Designing a minibinder for a ubiquinol-cytochrome c chaperone domain

The starting design was a 66-residue minibinder that sat against a helical face of its target, a ubiquinol-cytochrome c chaperone domain-containing protein from unclassified Rickettsiales. Every structure and outcome here reflects a computed view of the interface, not a laboratory measurement.

Target sequence: MFNSFKKNKALKIYTKIAKQSREPFFFRECKIEDTFQQRFEILSLNLIIILWSMKKNKNLFELSQKLIDIFFQDLDNSLRELGVSDLSVGKKIKILAENFFGRLASYSDSIERSINENKKSYLRISIKKNFNYKEKPKIECEKIFKYAVKNIELFKNINEDKILNVSFEFIN

Starting binder sequence: MDEEELVRTFVRTVRKILRKAKKSGNKERAKRLVRFRLFFFYWFVDDDSDSEDVEEVEKLLEELLQ

Backbone model:
């Protein structure tokens, strides 16, 4: 019963993250292809930056978990819209979850090294690995990296009320 | 919120997943869901929780994995 209010707030936060992840910047400036997998990469990066900023406050754990739940429901819906059968969608979601939690671990480590050790090379490598899969040289991974650095700095000290009130904004 | 309340909330969620798995008989899917949630929980709290409730979740997961 109390979860319905947190679910509505989580949906609003997620919707803003998803809207940011559709910005022309990623496709026109960064030259990311408009495929399911590449949209997953953009959305994962943005979601992880937000989740990372939220872990500073233990009171945000339930909200954070609901964001992840909404994310995977959105992926499930997207796969079904692409024609993936009911029998196949579960296996694909399993693989996407493995990939997402792997990215959660690697990006958060890279973010911490960037901030605490001033070692941004780990984040640059992680972004290149995730976006430039199979060596697609058209993708401007350095622009994605600079985007990530700007937003990590922005969200590092963000007032938690801006997240809770859904008044946070990403920087392109 | 104190850390004990956070752990209790998390354990409650895991118990729901496990109860549904017993009804459906799909233990492998339930094991994956619990492992993902346990991974996120430890990531979020920086793996510093050592309460009896966390130990209870780990015990329940071990029983399910057998």
């Amino acid at each position: 019963m109390f979860n319905s209010f947190k679910k509505n707030k989580a949906l609003k936060i997620y919707t803003k993250i998803a809207k940011q992840s559709r910005e022309p910047f990623f496709f026109r400036e960064c030259k990311i292809e408009d495929t399911f997998q590449q949209r997953f990469e953009i959305l994962s990066l943005n979601l992880i930056i937000i989740l990372w900023s939220m872990k500073k406050n233990k009171n945000l754990f339930e909200l954070s978990q609901k964001l992840i739940d909404i994310f995977f429901q959105d992926l499930d819906n997207s796969l079904r819209e692409l024609g993936v059968s009911d029998l196949s969608v579960g296996k694909k979601i399993k693989i996407l979850a493995e990939n997402f939690f792997g990215r959660l671990a690697s990006y958060s480590d890279s973010i911490e090294r960037s901030i605490n050790e001033n070692k941004k090379s780990y984040l640059r490598i992680s972004i290149k690995k995730n976006f430039n899969y199979k060596e697609k040289p058209k993708i401007e991974c350095e622009k994605i990296f600079k985007y990530a650095v700007k937003n990590i700095e922005l969200f590092k000290n963000i007032n938690e009320d801006k997240i809770l009130n859904v008044s946070f904004e990403f920087i392109n | 919120m104190d850390e004990e309340e956070l752990v209790r909330t998390f354990v409650r969620t895991v118990r729901k997943i496990l109860r549904k798995a017993k009804k459906s008989g799909n233990k492998e899917r339930a094991k994956r869901l619990v492992r993902f949630r346990l991974f996120f929980f430890y990531w979020f709290v920086d793996d510093d929780s050592d309460s009896e409730d966390v130990e209870e979740v780990e015990k329940l997961l071990e029983e399910l994995l057998q």

The binder's second helix supplied most of the interface. Its F40 lay among target F61, S64, Q65, I68, F101 and L104, its W43 reached toward target L51 and W52, and its F44 covered much of the target stretch from M54 to S64. Binder R37 formed a salt bridge with target D69, while the first helix rested near target F61. The best design so far, on which each candidate was built, is called the template, and mutation positions always refer to the binder.

The first candidate carried T to K at position 9, R to Q at position 37 and F to L at position 41, and was predicted to bind far less strongly. It had no reliable pose. Glutamine could not keep the salt bridge to target D69, and leucine offered less surface to target F61, so either may have contributed.

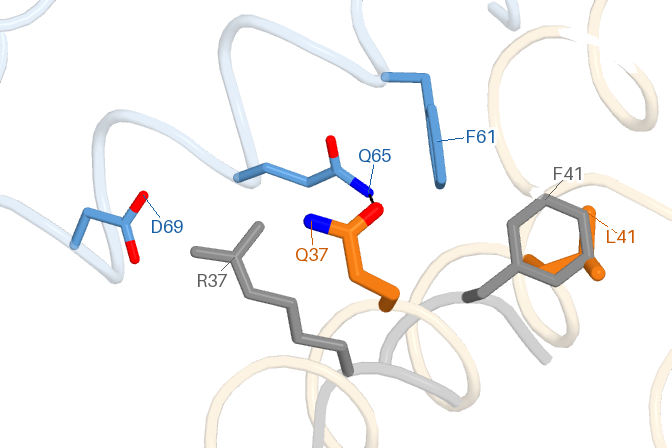
R to Q at position 37 and F to L at position 41 near target F61, Q65 and D69, with old side chains gray, new ones orange and target residues blue. The close-ups each come from a single predicted structure, whose polar contacts are dashed; the discussion ignores those that don't recur across predictions.

With F to W at positions 10 and 40 and V to A at position 45, predicted binding deteriorated sharply relative to the template. The binder could not be placed with confidence. Its V45 had only grazed target K58, whereas F10 touched target F61 and F40 was closely surrounded, so the bulkier tryptophans were the likelier cause.

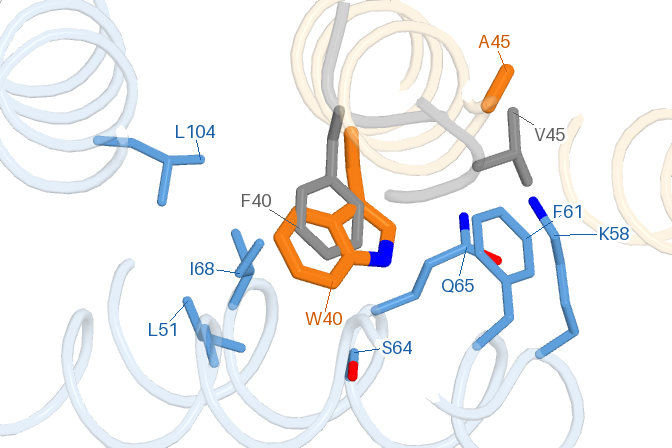
F to W at position 40 and V to A at position 45 near target K58, F61 and I68.

Combining F to W at position 40, W to Y at position 43 and V to Q at position 45 yielded a binder expected to grip far less firmly. No dependable pose emerged. Binder W43 had nestled against target L51, W52 and L104 and hydrogen-bonded to S108, an arrangement that tyrosine may have been the wrong shape to reproduce.

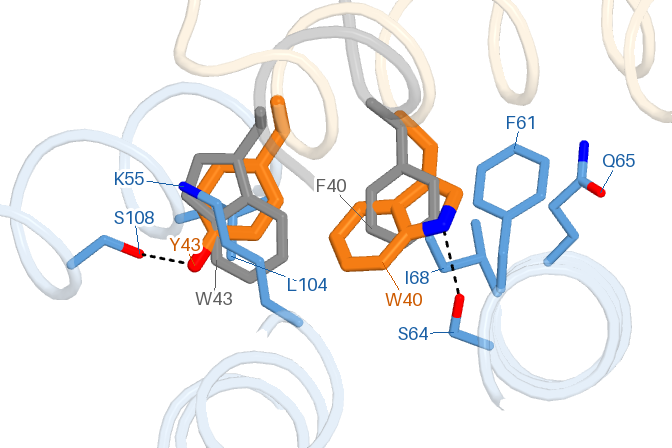
F to W at position 40 and W to Y at position 43 near target K55, F61, L104 and S108.

The candidate with R to L at position 32, R to H at position 37 and F to W at position 40 was predicted to bind much less strongly. The arginines had met target K94 and D69, respectively. With the new pose uncertain, changes to those contacts could not be separated from possible crowding at position 40.

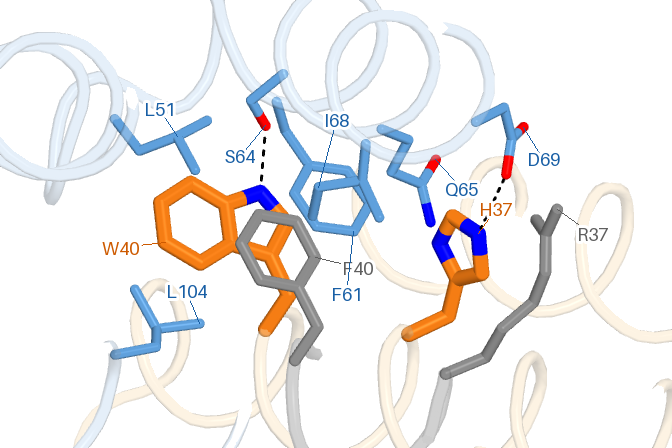
F to W at position 40 and R to H at position 37 near target F61, Q65, I68 and D69.

After R to Q at position 32, F to W at position 40 and D to Y at position 46, computed binding fell steeply. No trustworthy pose was found. Binder D46 had only brushed target K55. Every candidate with tryptophan at position 40 had fared badly, suggesting that the larger ring fitted poorly, although it was never tested alone.

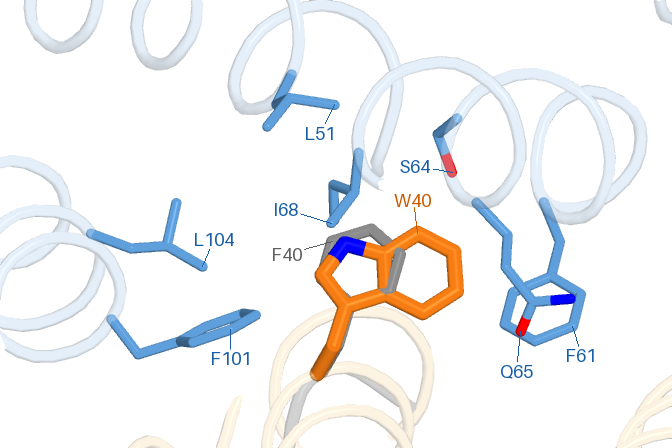
F to W at position 40 among target F61, I68, F101 and L104.

Mutating L to A at position 6, F to K at position 36 and F to L at position 44 gave a much looser predicted grip. The old residues had covered target K58 and F61 at one end of the site and A97 and F101 at the other. The new contacts were unresolved, leaving the responsible mutation unknown.

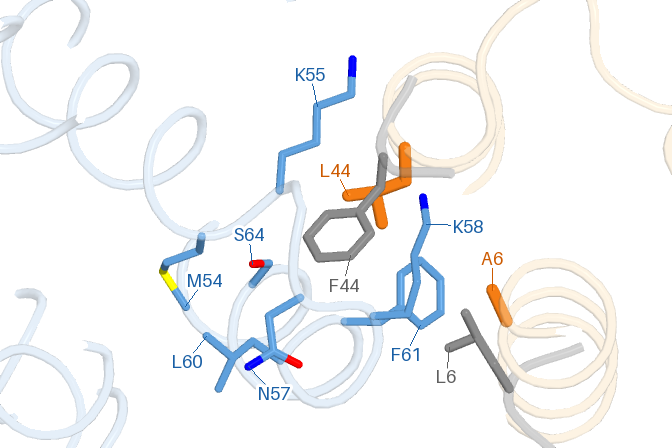
F to L at position 44 and L to A at position 6 near target K55, K58 and F61.

The candidate with L to W at position 6 and F to L at positions 39 and 44 was predicted to bind about as strongly as the template, which was retained. Binder W6 and L44 touched only target F61, L39 still met target F101, and F10 lost its contact with target F61. Meanwhile, binder E3 gained a salt bridge to target K58, and binder F36 reached target F72 and I93. These gains may have offset the losses, and the broad packing of F44 appeared dispensable.

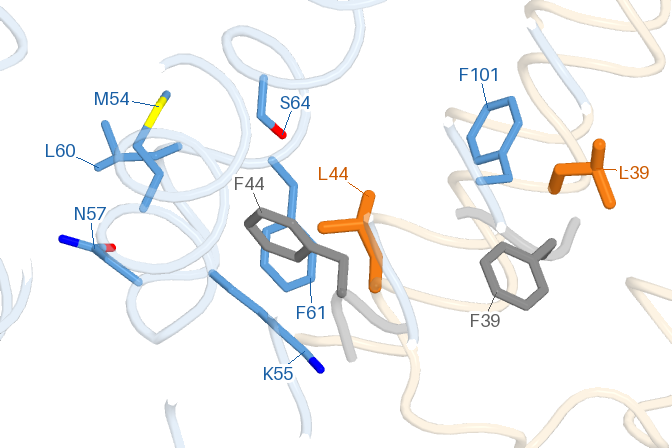
F to L at positions 44 and 39 near target K55, F61 and F101.

With F to W at position 36, F to A at position 40 and V to M at position 45, modelled binding deteriorated. Binder W36 lay against target F72, A97 and F101, and M45, like the valine, hardly reached target K58. Alanine at position 40 merely skimmed target F61, Q65, I68 and F101, so an underfilled hydrophobic centre was the likely cost.

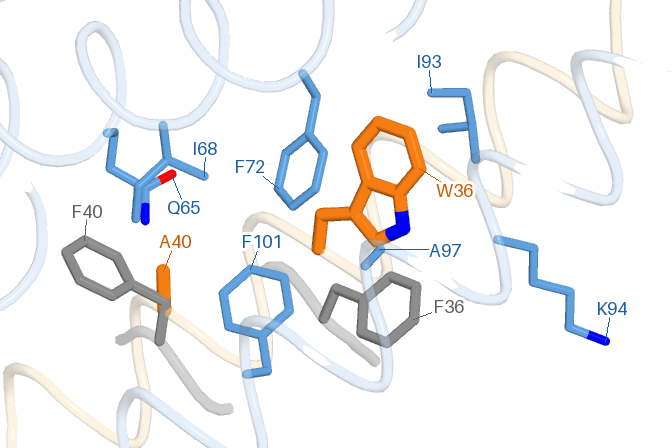
F to A at position 40 and F to W at position 36 near target I68, F72, A97 and F101.

Changing F to M at positions 10 and 44 and W to D at position 43 yielded a binder expected to hold on far less firmly. Its placement was uncertain. Aspartate put a small, charged group where a large ring had covered target L51, W52 and L104, plausibly a greater disruption than either methionine.

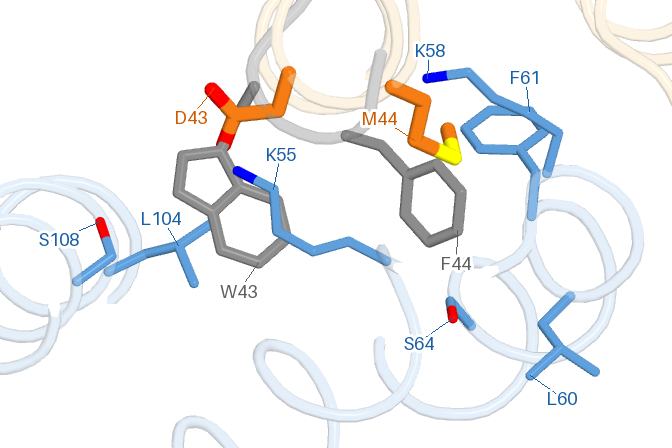
F to M at position 44 and W to D at position 43, overlaid on the template's pose near target K55, F61, L104 and S108.

The candidate with F to M at positions 36 and 41 and R to Y at position 37 was predicted to bind far more weakly. It lacked a convincing pose. It had given up rings beside target F101 and F61 as well as the charge paired with target D69, and any of these losses could have mattered.

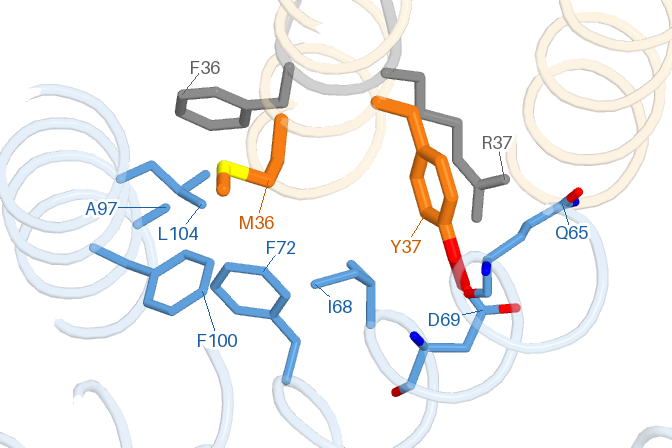
F to M at position 36 and R to Y at position 37 near target Q65, D69, F72 and A97.

For T to D at position 9, R to H at position 32 and F to N at position 41, predicted binding declined greatly. No new contacts could be assigned reliably. Aspartate may have been repelled by target E62, which the threonine had touched, and polar asparagine was probably a poor partner for target F61.

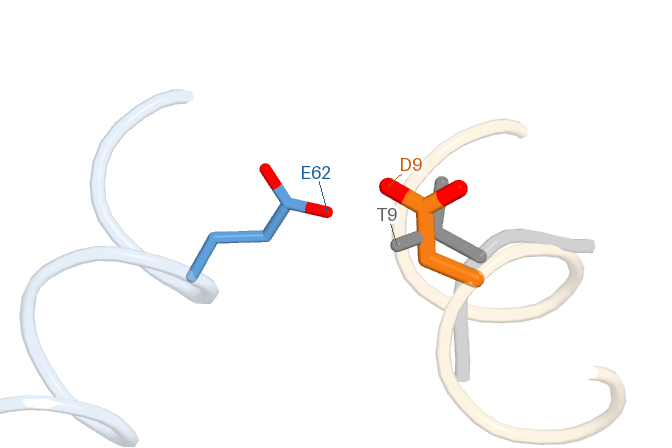
T to D at position 9, overlaid on the template's pose beside target E62.

Together, F to I at position 39, F to E at position 41 and F to S at position 44 produced a far weaker modelled grip. The binder had no well-defined position. One ring had touched target F101 and the others target F61, and setting a charge beside the latter may have been especially costly.

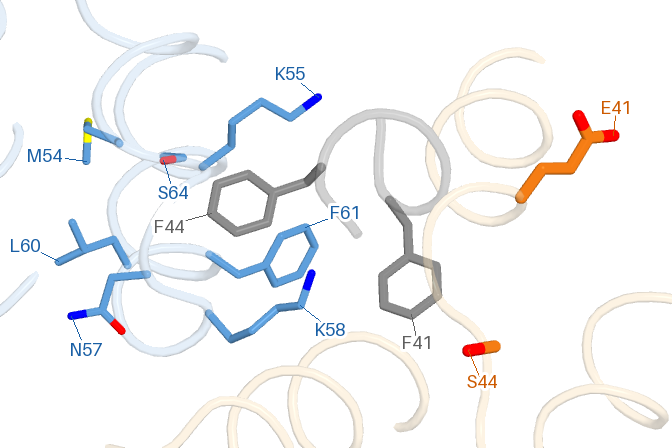
F to S at position 44 and F to E at position 41, overlaid on the template's pose near target K55, K58 and F61.

The candidate with R to Q at position 32, F to W at position 36 and F to E at position 44 was predicted to bind less strongly. Binder E44 met target K55 and F61 and formed a salt bridge and a backbone hydrogen bond with K58, while binder W36 reached target F72 and I93. However, Q32 only grazed target K94, and binder F40 lost target L104. Those losses, with the narrower packing at position 44, may have outweighed the gains.

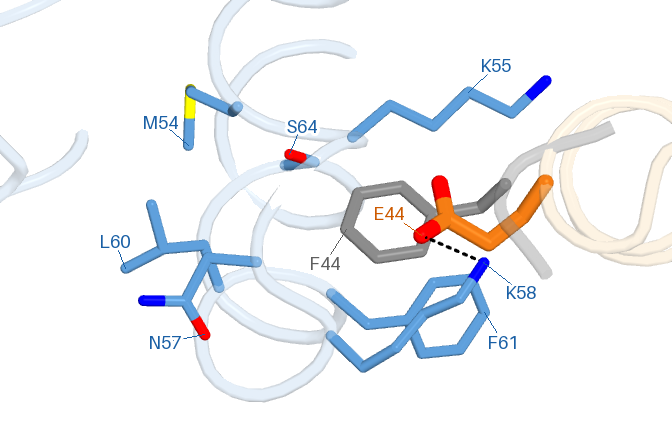
F to E at position 44 near target K55, K58 and F61.

With R to E at position 37, F to M at position 41 and F to L at position 44, computed binding worsened greatly. The pose was unresolved. Leucine at position 44 had been tolerated once, which pointed toward the negative charge introduced near target D69 or the ring removed from position 41.

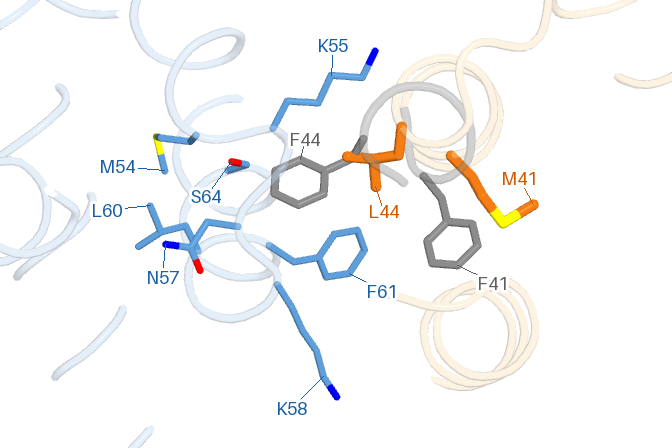
F to L at position 44 and F to M at position 41 near target K58, F61 and S64.

Mutating F to W at position 36, R to G at position 37 and F to L at position 40 left a binder expected to grip much less firmly. No credible placement emerged. Glycine offered no side chain to target D69 and tends to destabilize helices, while leucine may have filled the space by target I68 and L104 less well.

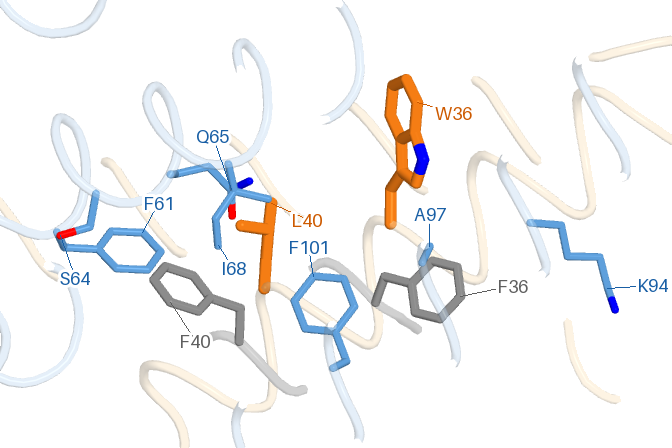
F to L at position 40 and F to W at position 36, overlaid on the template's pose near target F61, I68, A97 and F101.

The candidate with L to K at position 33, R to E at position 35 and F to Q at position 44 was predicted to bind more strongly. Neither L33 nor R35 had made steady contact. Now binder K33 formed a salt bridge with target D69, and E35 lightly touched target K94. Binder Q44 stayed against target F61 and hydrogen-bonded to its backbone and to target Q65. Elsewhere, binder R32 paired with target D76, and binder M1 left target N59. Better polar matching plausibly helped, though no single mutation could be credited. All three were carried forward in the new template.

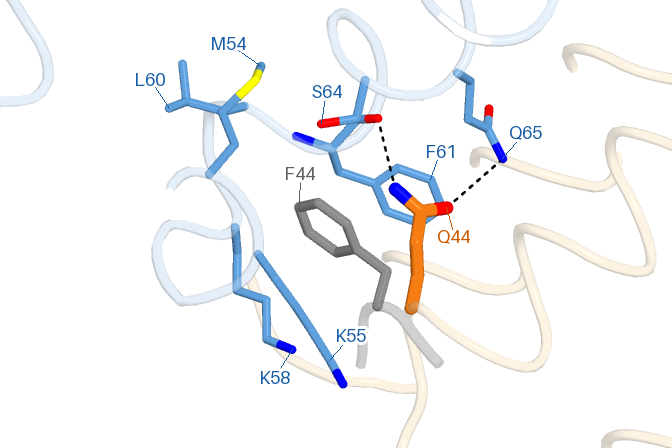
F to Q at position 44 near target K55, F61 and Q65.

With F to R at position 36, R to H at position 37 and F to A at position 39, predicted binding improved over that template. Binder R36 kept contact with target F72, A97 and F101, though not I93, consistent with arginine's ability to lie against aromatic rings. Binder H37 replaced the salt bridge to target D69 with a hydrogen bond and no longer set a like charge near target K66, while A39 still touched target F101. Binder T13 gained a hydrogen bond to target Q65, although binder K16 approached target K66 and binder R32 lost target D76. Since binder K33 already paired with D69, the charge at position 37 may have become unnecessary. These mutations were also kept.

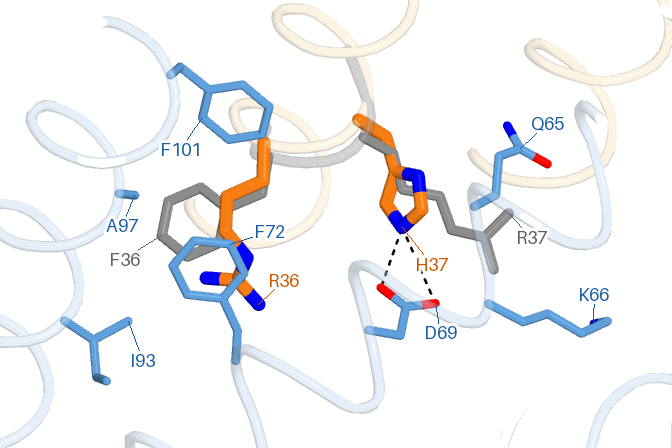
F to R at position 36 and R to H at position 37 near target Q65, K66, D69, F72 and F101.

That candidate was the best overall, with a confidently modelled interface and predicted binding far better than the starting design's. It carried K33, E35, R36, H37, A39 and Q44.

Final binder sequence: MDEEELVRTFVRTVRKILRKAKKSGNKERAKRKVERHLAFFYWQVDDDSDSEDVEEVEKLLEELLQ

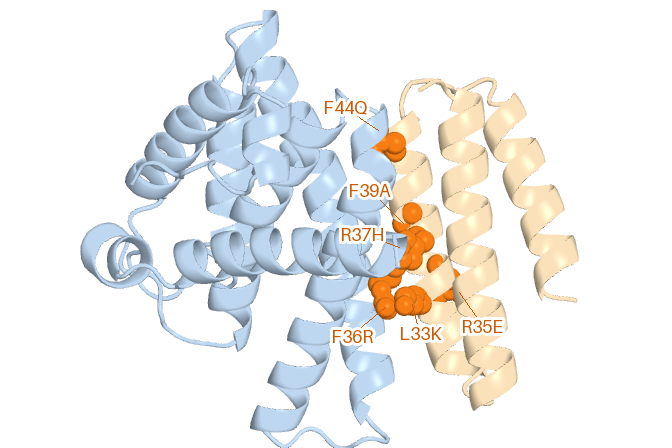
The whole final complex, with the target pale blue, the binder pale orange and side chains that differ from the start as orange spheres.

Against this target, the predictions favored an aromatic core on the binder's second helix: F40 among target F61, I68, F101 and L104, F41 against target F61, and W43 beside target L51 and W52 with a hydrogen bond to S108. Every candidate that altered one of these fared worse, although always alongside other mutations.

Around that core, they favored polar side chains matched to their neighbours. In the final model, binder K33 and H37 engaged target D69, binder E35 paired with target K94, and binder Q44 touched target F61 while hydrogen-bonding to the backbone of target K55. Position 36 accommodated a long arginine against the target's aromatic rings, and alanine sufficed at position 39. The predictions argued against enlarging or shrinking binder F40, replacing F41 or W43, placing acidic residues beside target E62 or D69, and leaving D69 without a positively charged partner.